Minibinder design against a luciferase-like domain-containing protein

The target was a luciferase-like domain-containing protein from unclassified Candidatus Rokubacteria.

Target sequence: MGCASTASGASRSLMTARPTGCESSSAERALRRPSLIAAIDTHMCQLAGEACDGIRPHPITTRKFITEVMLPNAALGAKRAGRRLEQLEVAISPLVAVGEDDAELGERVRDVRARIAFYASTRTYRPVFDAHGWGGLVDRLHGLSTQQRWEEMPGHIPDEVLETIAVVGTYRDVARKILERYGDFATRIEFSLPVRRPGDAERLRGVIRELQGRGG

Starting minibinder: MEETDKSAKVSFNLKDDEYLRESVFQLVEDLRDEGVKVTATEDKNGTVTVEIDKDDEEGYLMLFMFKALMKR

Modelled complex:
Amino acid sequence: MGCASTASGASRSLMTARPTGCESSSAERALRRPSLIAAIDTHMCQLAGEACDGIRPHPITTRKFITEVMLPNAALGAKRAGRRLEQLEVAISPLVAVGEDDAELGERVRDVRARIAFYASTRTYRPVFDAHGWGGLVDRLHGLSTQQRWEEMPGHIPDEVLETIAVVGTYRDVARKILERYGDFATRIEFSLPVRRPGDAERLRGVIRELQGRGG
Amino acid sequence: MEETDKSAKVSFNLKDDEYLRESVFQLVEDLRDEGVKVTATEDKNGTVTVEIDKDDEEGYLMLFMFKALMKR
């Protein structure tokens, strides 16, 4: 099942941070409980609240879907088990497009737009899109998918959809944007950023420090 | 390109491409959550091969679509 697994590759930039008093990602990642549920289905959210340590909403989900659908259903399950919603882990793994300049950001946005188009074209994730009134987009992308016109699909994702699903920004503002969108309910933030050039590691450490409440 | 009687395979070069790496492993999780029998193996060069049961036609078509969408 798709609960968080031990992060692979020490040179990779998969980082975990909590909004307050958070720890490094090393020990918690190695001990991630396999009982976090990654599905968006409401019955699975209830099961997570009832019998699991929490949820890890799929990266395609949005603040609206998480707060209006997933958390209420997890709360219902928790109540059945005599638990409060505040006792659950909520691990947010947002789609992130970050660039130091316009060219790098454009490259990341293209990748994220393609990922969104992939998920928008499949029936499993339609409920997220329906919650925003984007059913027409799903229908169009599904049509293109069945015709195997795959390379055309990302162009159908408008900026509004991109920015609602993904966090788009710079190294200087991405932590603030993540916290503004998810900070009131997330117990853990998970994300990956590449470390390819001189200075990237320090930029990434800056993002992590801000998520941990030091950059405020 | 390679196919056995029971599986189809698609490979991704993930060396030094953390965005693609995250995307591929998320896809593998997604497929498993759908009940698809899928394996992912990584070699020493950073190439990850995703293998799906040939009988799961919908699953491997999703894999091929993902491969096509994520190329640069």

All structures were computer models, and all effects on binding were predicted from those models rather than measured.

Round 1 tested F66→V in the binder's second helix, where F66 lay against target F118. The swap was predicted to diminish binding sharply, and the variant had no reliable placement on the target. Valine is short and less suited to helices, so it probably could not replace the ring against F118.

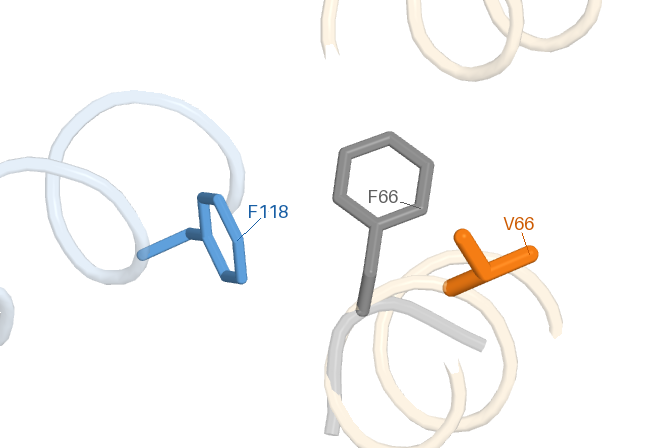
F66→V near target F118, overlaid on the earlier pose, with the old side chain gray, the new one orange and target residues blue. The close-ups each come from a single predicted structure, whose polar contacts are dashed; a bond that most other predictions lack is treated as absent in the text.

Round 2 combined E29→Y + E34→D + K71→L. Of these, only E34, in the first helix, had a steady partner, hydrogen-bonding to target T124 and resting against it. Predicted binding fell steeply, and no dependable pose emerged. The shorter aspartate may have failed to reach T124, but the other swaps could also have been responsible.

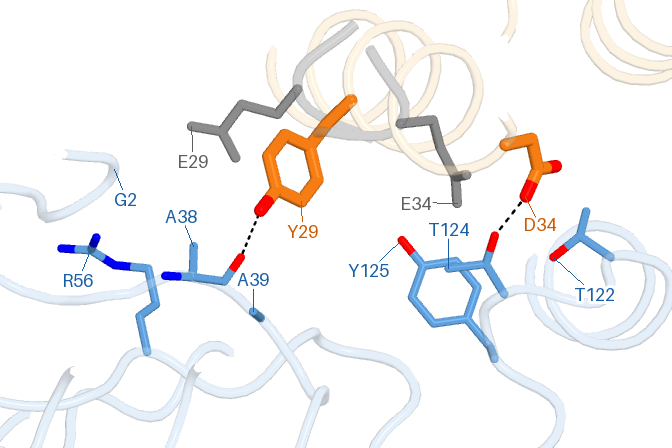
E29→Y + E34→D, with target residues including A38, R56, T122, T124 and Y125.

In round 3, M62→F replaced a second-helix methionine that touched target F118. This was predicted to diminish binding greatly, and the binder's position became uncertain. A rigid ring may not have fitted where flexible methionine could bend around F118.

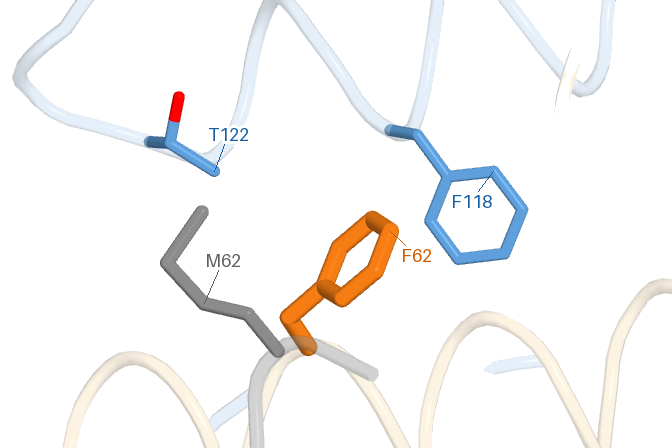
M62→F, with target F118 and T122.

Round 4 tried E18→K + F64→L + F66→L. E18, in the first helix, grazed target S192, L193 and P194, while F64 and F66 sat against target W150 and F118, respectively. The result was a large predicted loss of binding, with no trustworthy pose. Losing the ring at 66 would agree with round 1, although no swap was isolated.

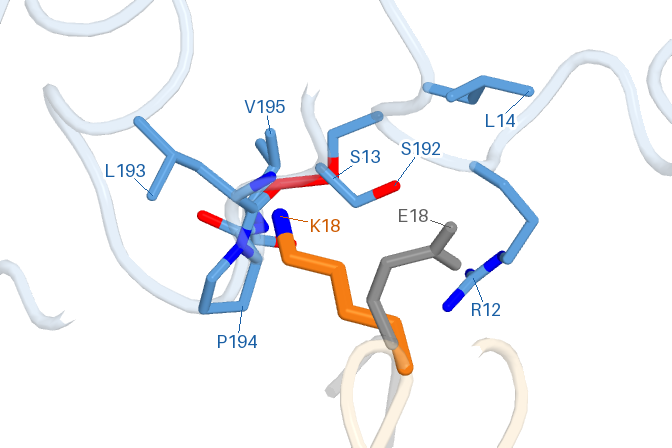
E18→K overlaid on the earlier pose, with target residues including S192, L193 and P194.

Round 5 changed that lightly engaged glutamate alone, with E18→T. Predicted binding was about the same, so the starting design remained the incumbent. T18 settled against target S192, L193 and P194, binder D17 formed a salt bridge with target R196, and binder Y19 hydrogen-bonded to the backbone of target V98. These added contacts brought no evident benefit.

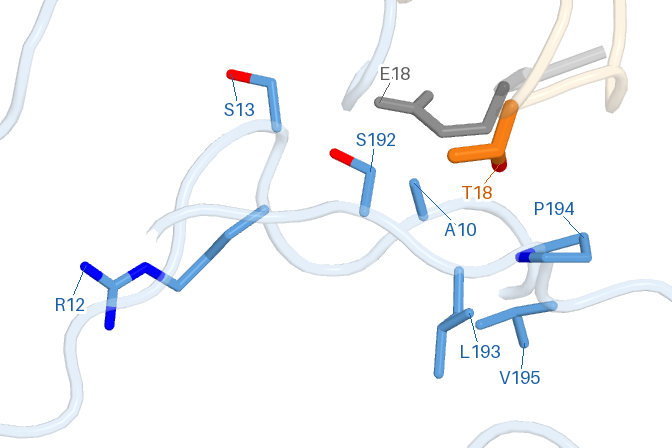
E18→T, with target residues including S192, L193 and P194.

Round 6 made L69→F in the second helix, where leucine contacted target F118 and P154. The model predicted much diminished binding. F69 kept those partners and reached target A114, W150 and M153, but the binder shifted. Its Y19 left target R108, its E22 lost a salt bridge to target R115, and its S23 lost a hydrogen bond to the same arginine. The larger ring seemed to gain local contact by displacing the first helix.

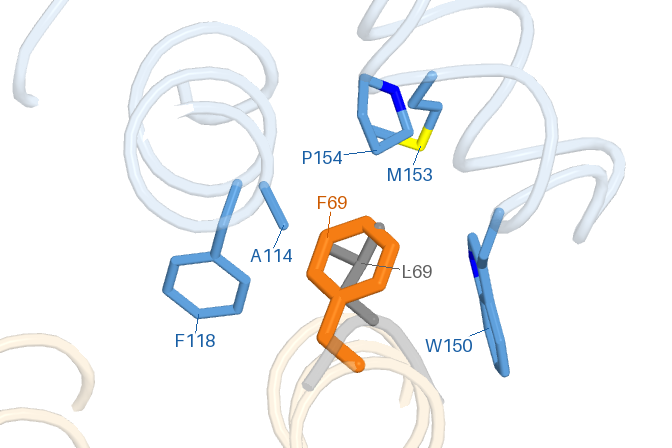
L69→F, with target A114, F118, W150, M153 and P154.

Round 7 joined Y19→W + D33→N + L61→H. In the first helix, Y19 lay against target R108 and P194, and D33 brushed target A38. L61, in the second, only skimmed target W150. Together the swaps were predicted to diminish binding heavily. The binder docked differently, with W19 among target A38, R56, H58 and P59 and hydrogen-bonded to S93. N33 had no steady partner, and H61 touched target W150 and hydrogen-bonded to Q148. The new arrangement apparently fitted less well, though no single swap could be blamed.

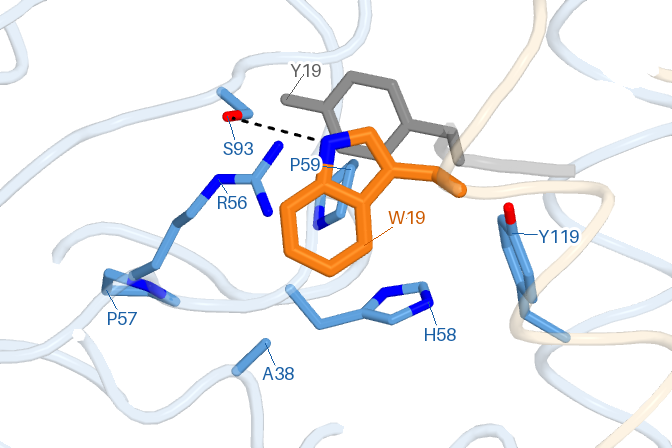
Y19→W, with the old binder overlaid on the new pose and target residues including A38, R56, H58, P59 and S93.

Round 8 tested S23→A, at a first-helix serine that leaned on target R115 and hydrogen-bonded to it. The swap was predicted to boost binding, and the variant became the incumbent. A23 still touched R115, and the pose adjusted so that binder M70 met target D111, while binder E22 lost its salt bridge. Alanine favors helices and has no hydroxyl to desolvate, which may have outweighed the lost polar contacts.

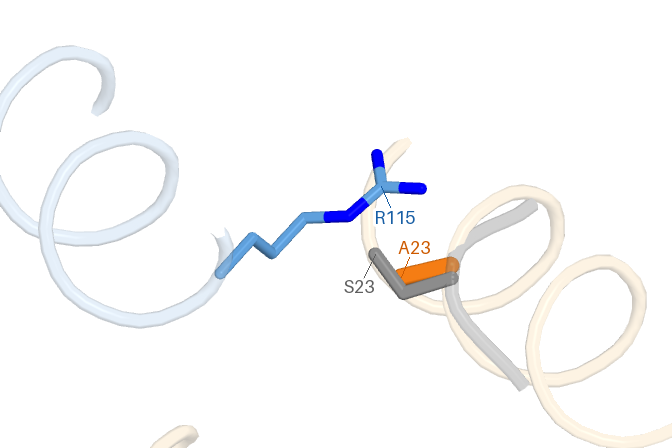
S23→A, with target R115.

Round 9 applied D33→N alone, at a position that now had no steady target contact. Predicted binding hardly moved, and the swap was not kept. N33 grazed target A38, and a shift restored the salt bridge between binder E22 and target R115. The charge at this peripheral position seemed to matter little.

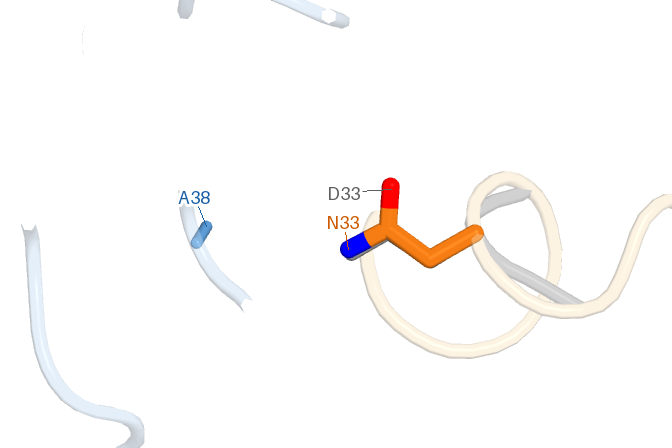
D33→N, with target A38.

Round 10 combined E2→V + L69→N + M70→F. E2, in a loop, had no steady partner. L69 lay against target F118, M153 and P154, and M70 against target D111 and R115. Binding was predicted to be greatly diminished. The binder took another pose, in which N69 hydrogen-bonded to D111 and neither V2 nor F70 held a contact. A polar amide probably suited leucine's nonpolar site poorly, but F70 could have contributed too.

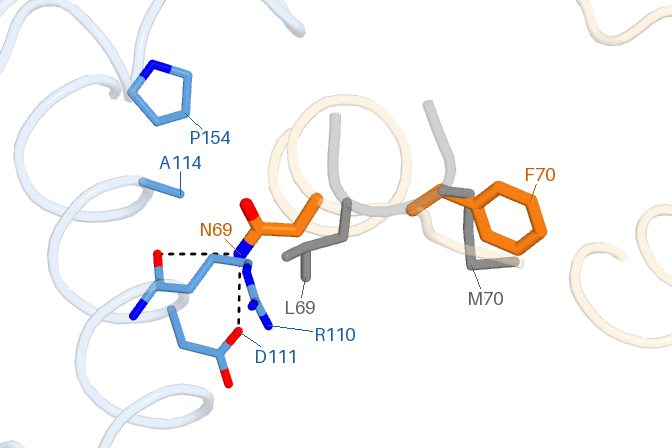
L69→N + M70→F, with the old binder overlaid on the new pose and target R110, D111, A114 and P154.

Round 11 tried A23→Q at the alanine resting on target R115. A large drop in binding was predicted. Q23 still touched R115, but the binder moved, and its E18, L69 and M70 lost contact with target P194, M153 and D111, respectively. Taken with round 8, this suggested room for only a small side chain.

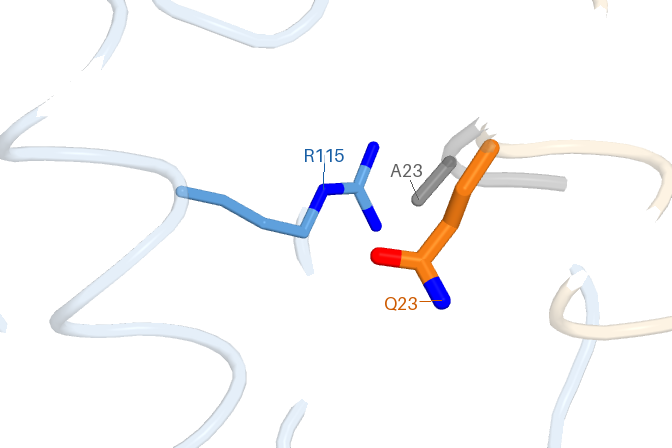
A23→Q, with target R115.

Round 12 isolated Y19→W, with the tyrosine now against target R108, D111, V112 and P194. This left predicted binding essentially unchanged, and tyrosine stayed. As the pose shifted, W19 exchanged R108 for target R115, and binder E22 regained its salt bridge. The site appeared to accept either aromatic ring in this incumbent.

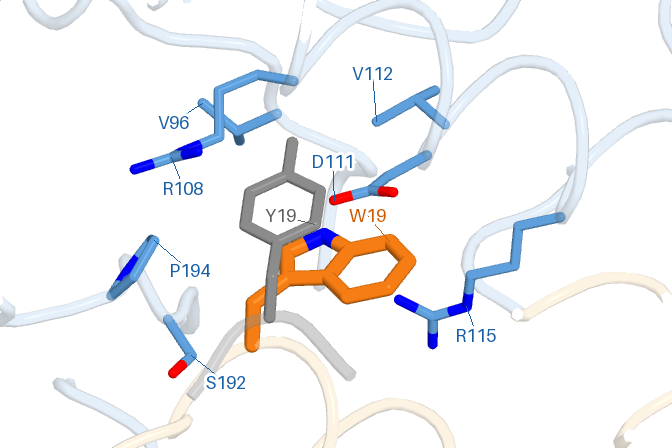
Y19→W, with target residues including R108, D111, V112, R115 and P194.

Round 13 tested L61→H alone, replacing the leucine that skimmed target W150. A boost in binding was predicted, and this design took over as incumbent. H61 rested against W150 and hydrogen-bonded to target S145, while a shift restored the E22 salt bridge. Histidine probably suited the spot by offering a flat ring to the tryptophan and a polar nitrogen to the serine. None of the round 7 swaps had thus been harmful singly, so that loss may have depended on their combination or on the serine then at binder position 23.

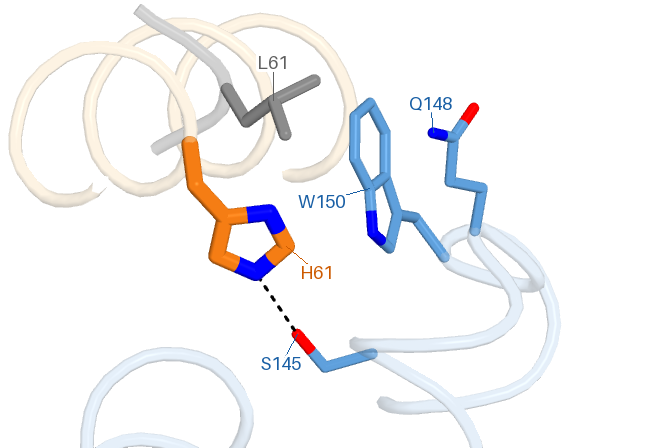
L61→H, with target S145, Q148 and W150.

Round 14 made D16→G in a binder loop, where the backbone of D16 hydrogen-bonded to target R196. There was no appreciable change in predicted binding, and the incumbent stood. G16 only brushed R196, and binder R72 lay near the similarly charged target R108. The backbone bond appeared dispensable.

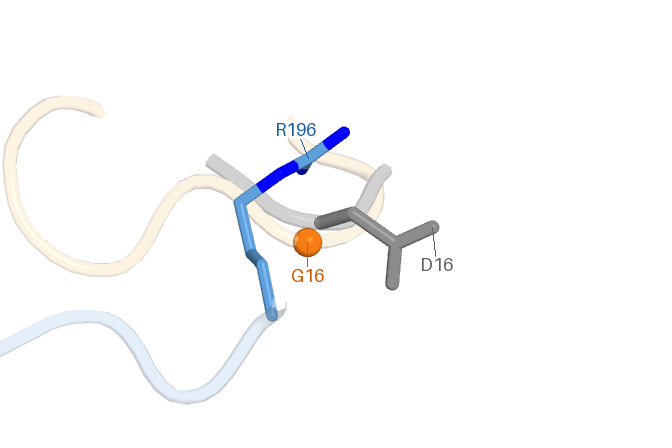
D16→G, with target R196.

Round 15 brought together F25→Y + A40→V + F64→R. Neither F25, in the first helix, nor A40, in the second strand, had a steady target contact, whereas F64 lay against target W150. The set was predicted to boost binding, and all three swaps were carried forward. R64 stayed against W150 and hydrogen-bonded to target Q148, and binder L69 reached target A114. Arginine can lie along an aromatic ring while donating hydrogen bonds, a plausible source of the gain. Y25 and V40 remained off the interface, but an effect through the binder's fold could not be excluded.

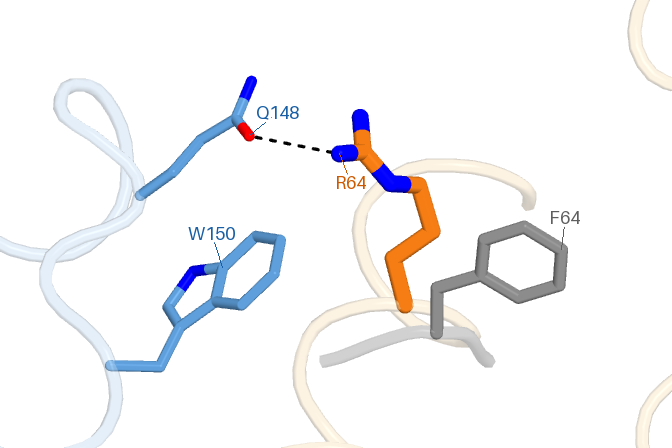
F64→R, with target Q148 and W150.

Round 16 tried Y25→R + L27→M + L69→P. Y25 had no steady partner, L27 touched target F118 from the first helix, and L69 contacted target A114, F118 and P154. The prediction was for severely diminished binding. R25 and M27 held no contacts, and P69 met target D111 instead. The shifted binder also lost its E22 salt bridge, its R64 hydrogen bond and the contact between M70 and D111. Proline likely distorted the second helix, though the loss of L27 may have added to the damage.

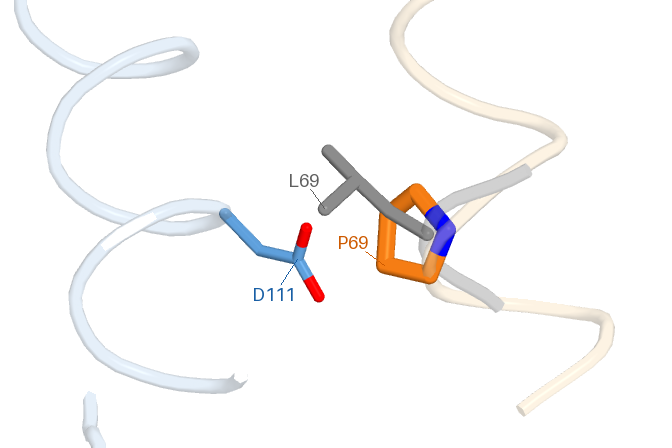
L69→P, with the old binder overlaid on the new pose and target D111.

Round 17 shortened a first-helix glutamate with no steady target contact, using E29→D. Binding was predicted to stay much as it was, and the swap was dropped. D29 found no partner either, consistent with a conservative change outside the interface.

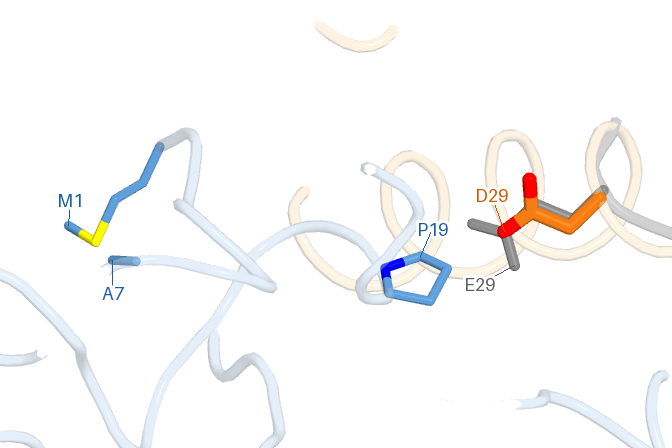
E29→D, with target M1, A7 and P19.

Round 18 combined R64→F + L69→M + R72→L. R64 engaged target Q148 and W150, L69 touched target A114, F118 and P154, and the terminal R72 formed a salt bridge with target D111 while lying near R108. These swaps were predicted to diminish binding substantially. F64 kept only W150, L72 had no steady contact, and M69 spread onto target A117, W150 and M153. Binder D16, E18 and Y19 lost contacts with target R196, P194 and V96, respectively. Wider contact at 69 again accompanied losses elsewhere, but removing the arginines' polar interactions could equally have explained the result.

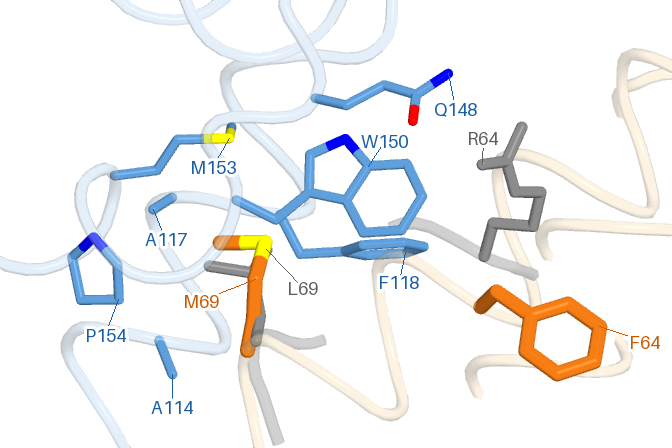
L69→M + R64→F, with target A114, A117, F118, Q148, W150, M153 and P154.

The best design was the round 15 incumbent, carrying S23→A + F25→Y + A40→V + L61→H + F64→R. Its interface was modelled with confidence, and its predicted binding was far stronger than that of the starting design.

Final sequence: MEETDKSAKVSFNLKDDEYLREAVYQLVEDLRDEGVKVTVTEDKNGTVTVEIDKDDEEGYHMLRMFKALMKR

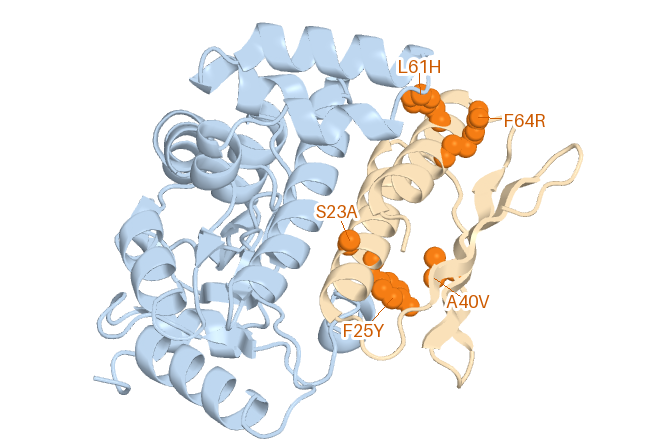
The whole final complex, with the target pale blue, the binder pale orange and the side chains that differ from the start as orange spheres.

Overall, the predictions favored a closely fitted nonpolar surface around target F118, supplied by binder L27, M62, M65, F66 and L69. They argued against shrinking F66 or putting phenylalanine at 62 or 69, and every variant that replaced L69 fared much worse. Beside target W150, they favored side chains able both to lie against the ring and to hydrogen-bond: H61 to target S145 and, less certainly, R64 to target Q148. Against target R115, they preferred a small alanine at 23 to serine and especially to glutamine.

Binder position 19 accepted tyrosine or tryptophan near target P194. The best design also retained polar links from D30 to target H58, Y119 and Y125, from E34 to T124, from E22 to R115 and from R72 to D111, although none of these binder residues was swapped alone. Positions 16, 18, 29 and 33 tolerated the single swaps tried. The predictions did not favor extra local contact from a bulkier residue when it moved the binder off its other partners.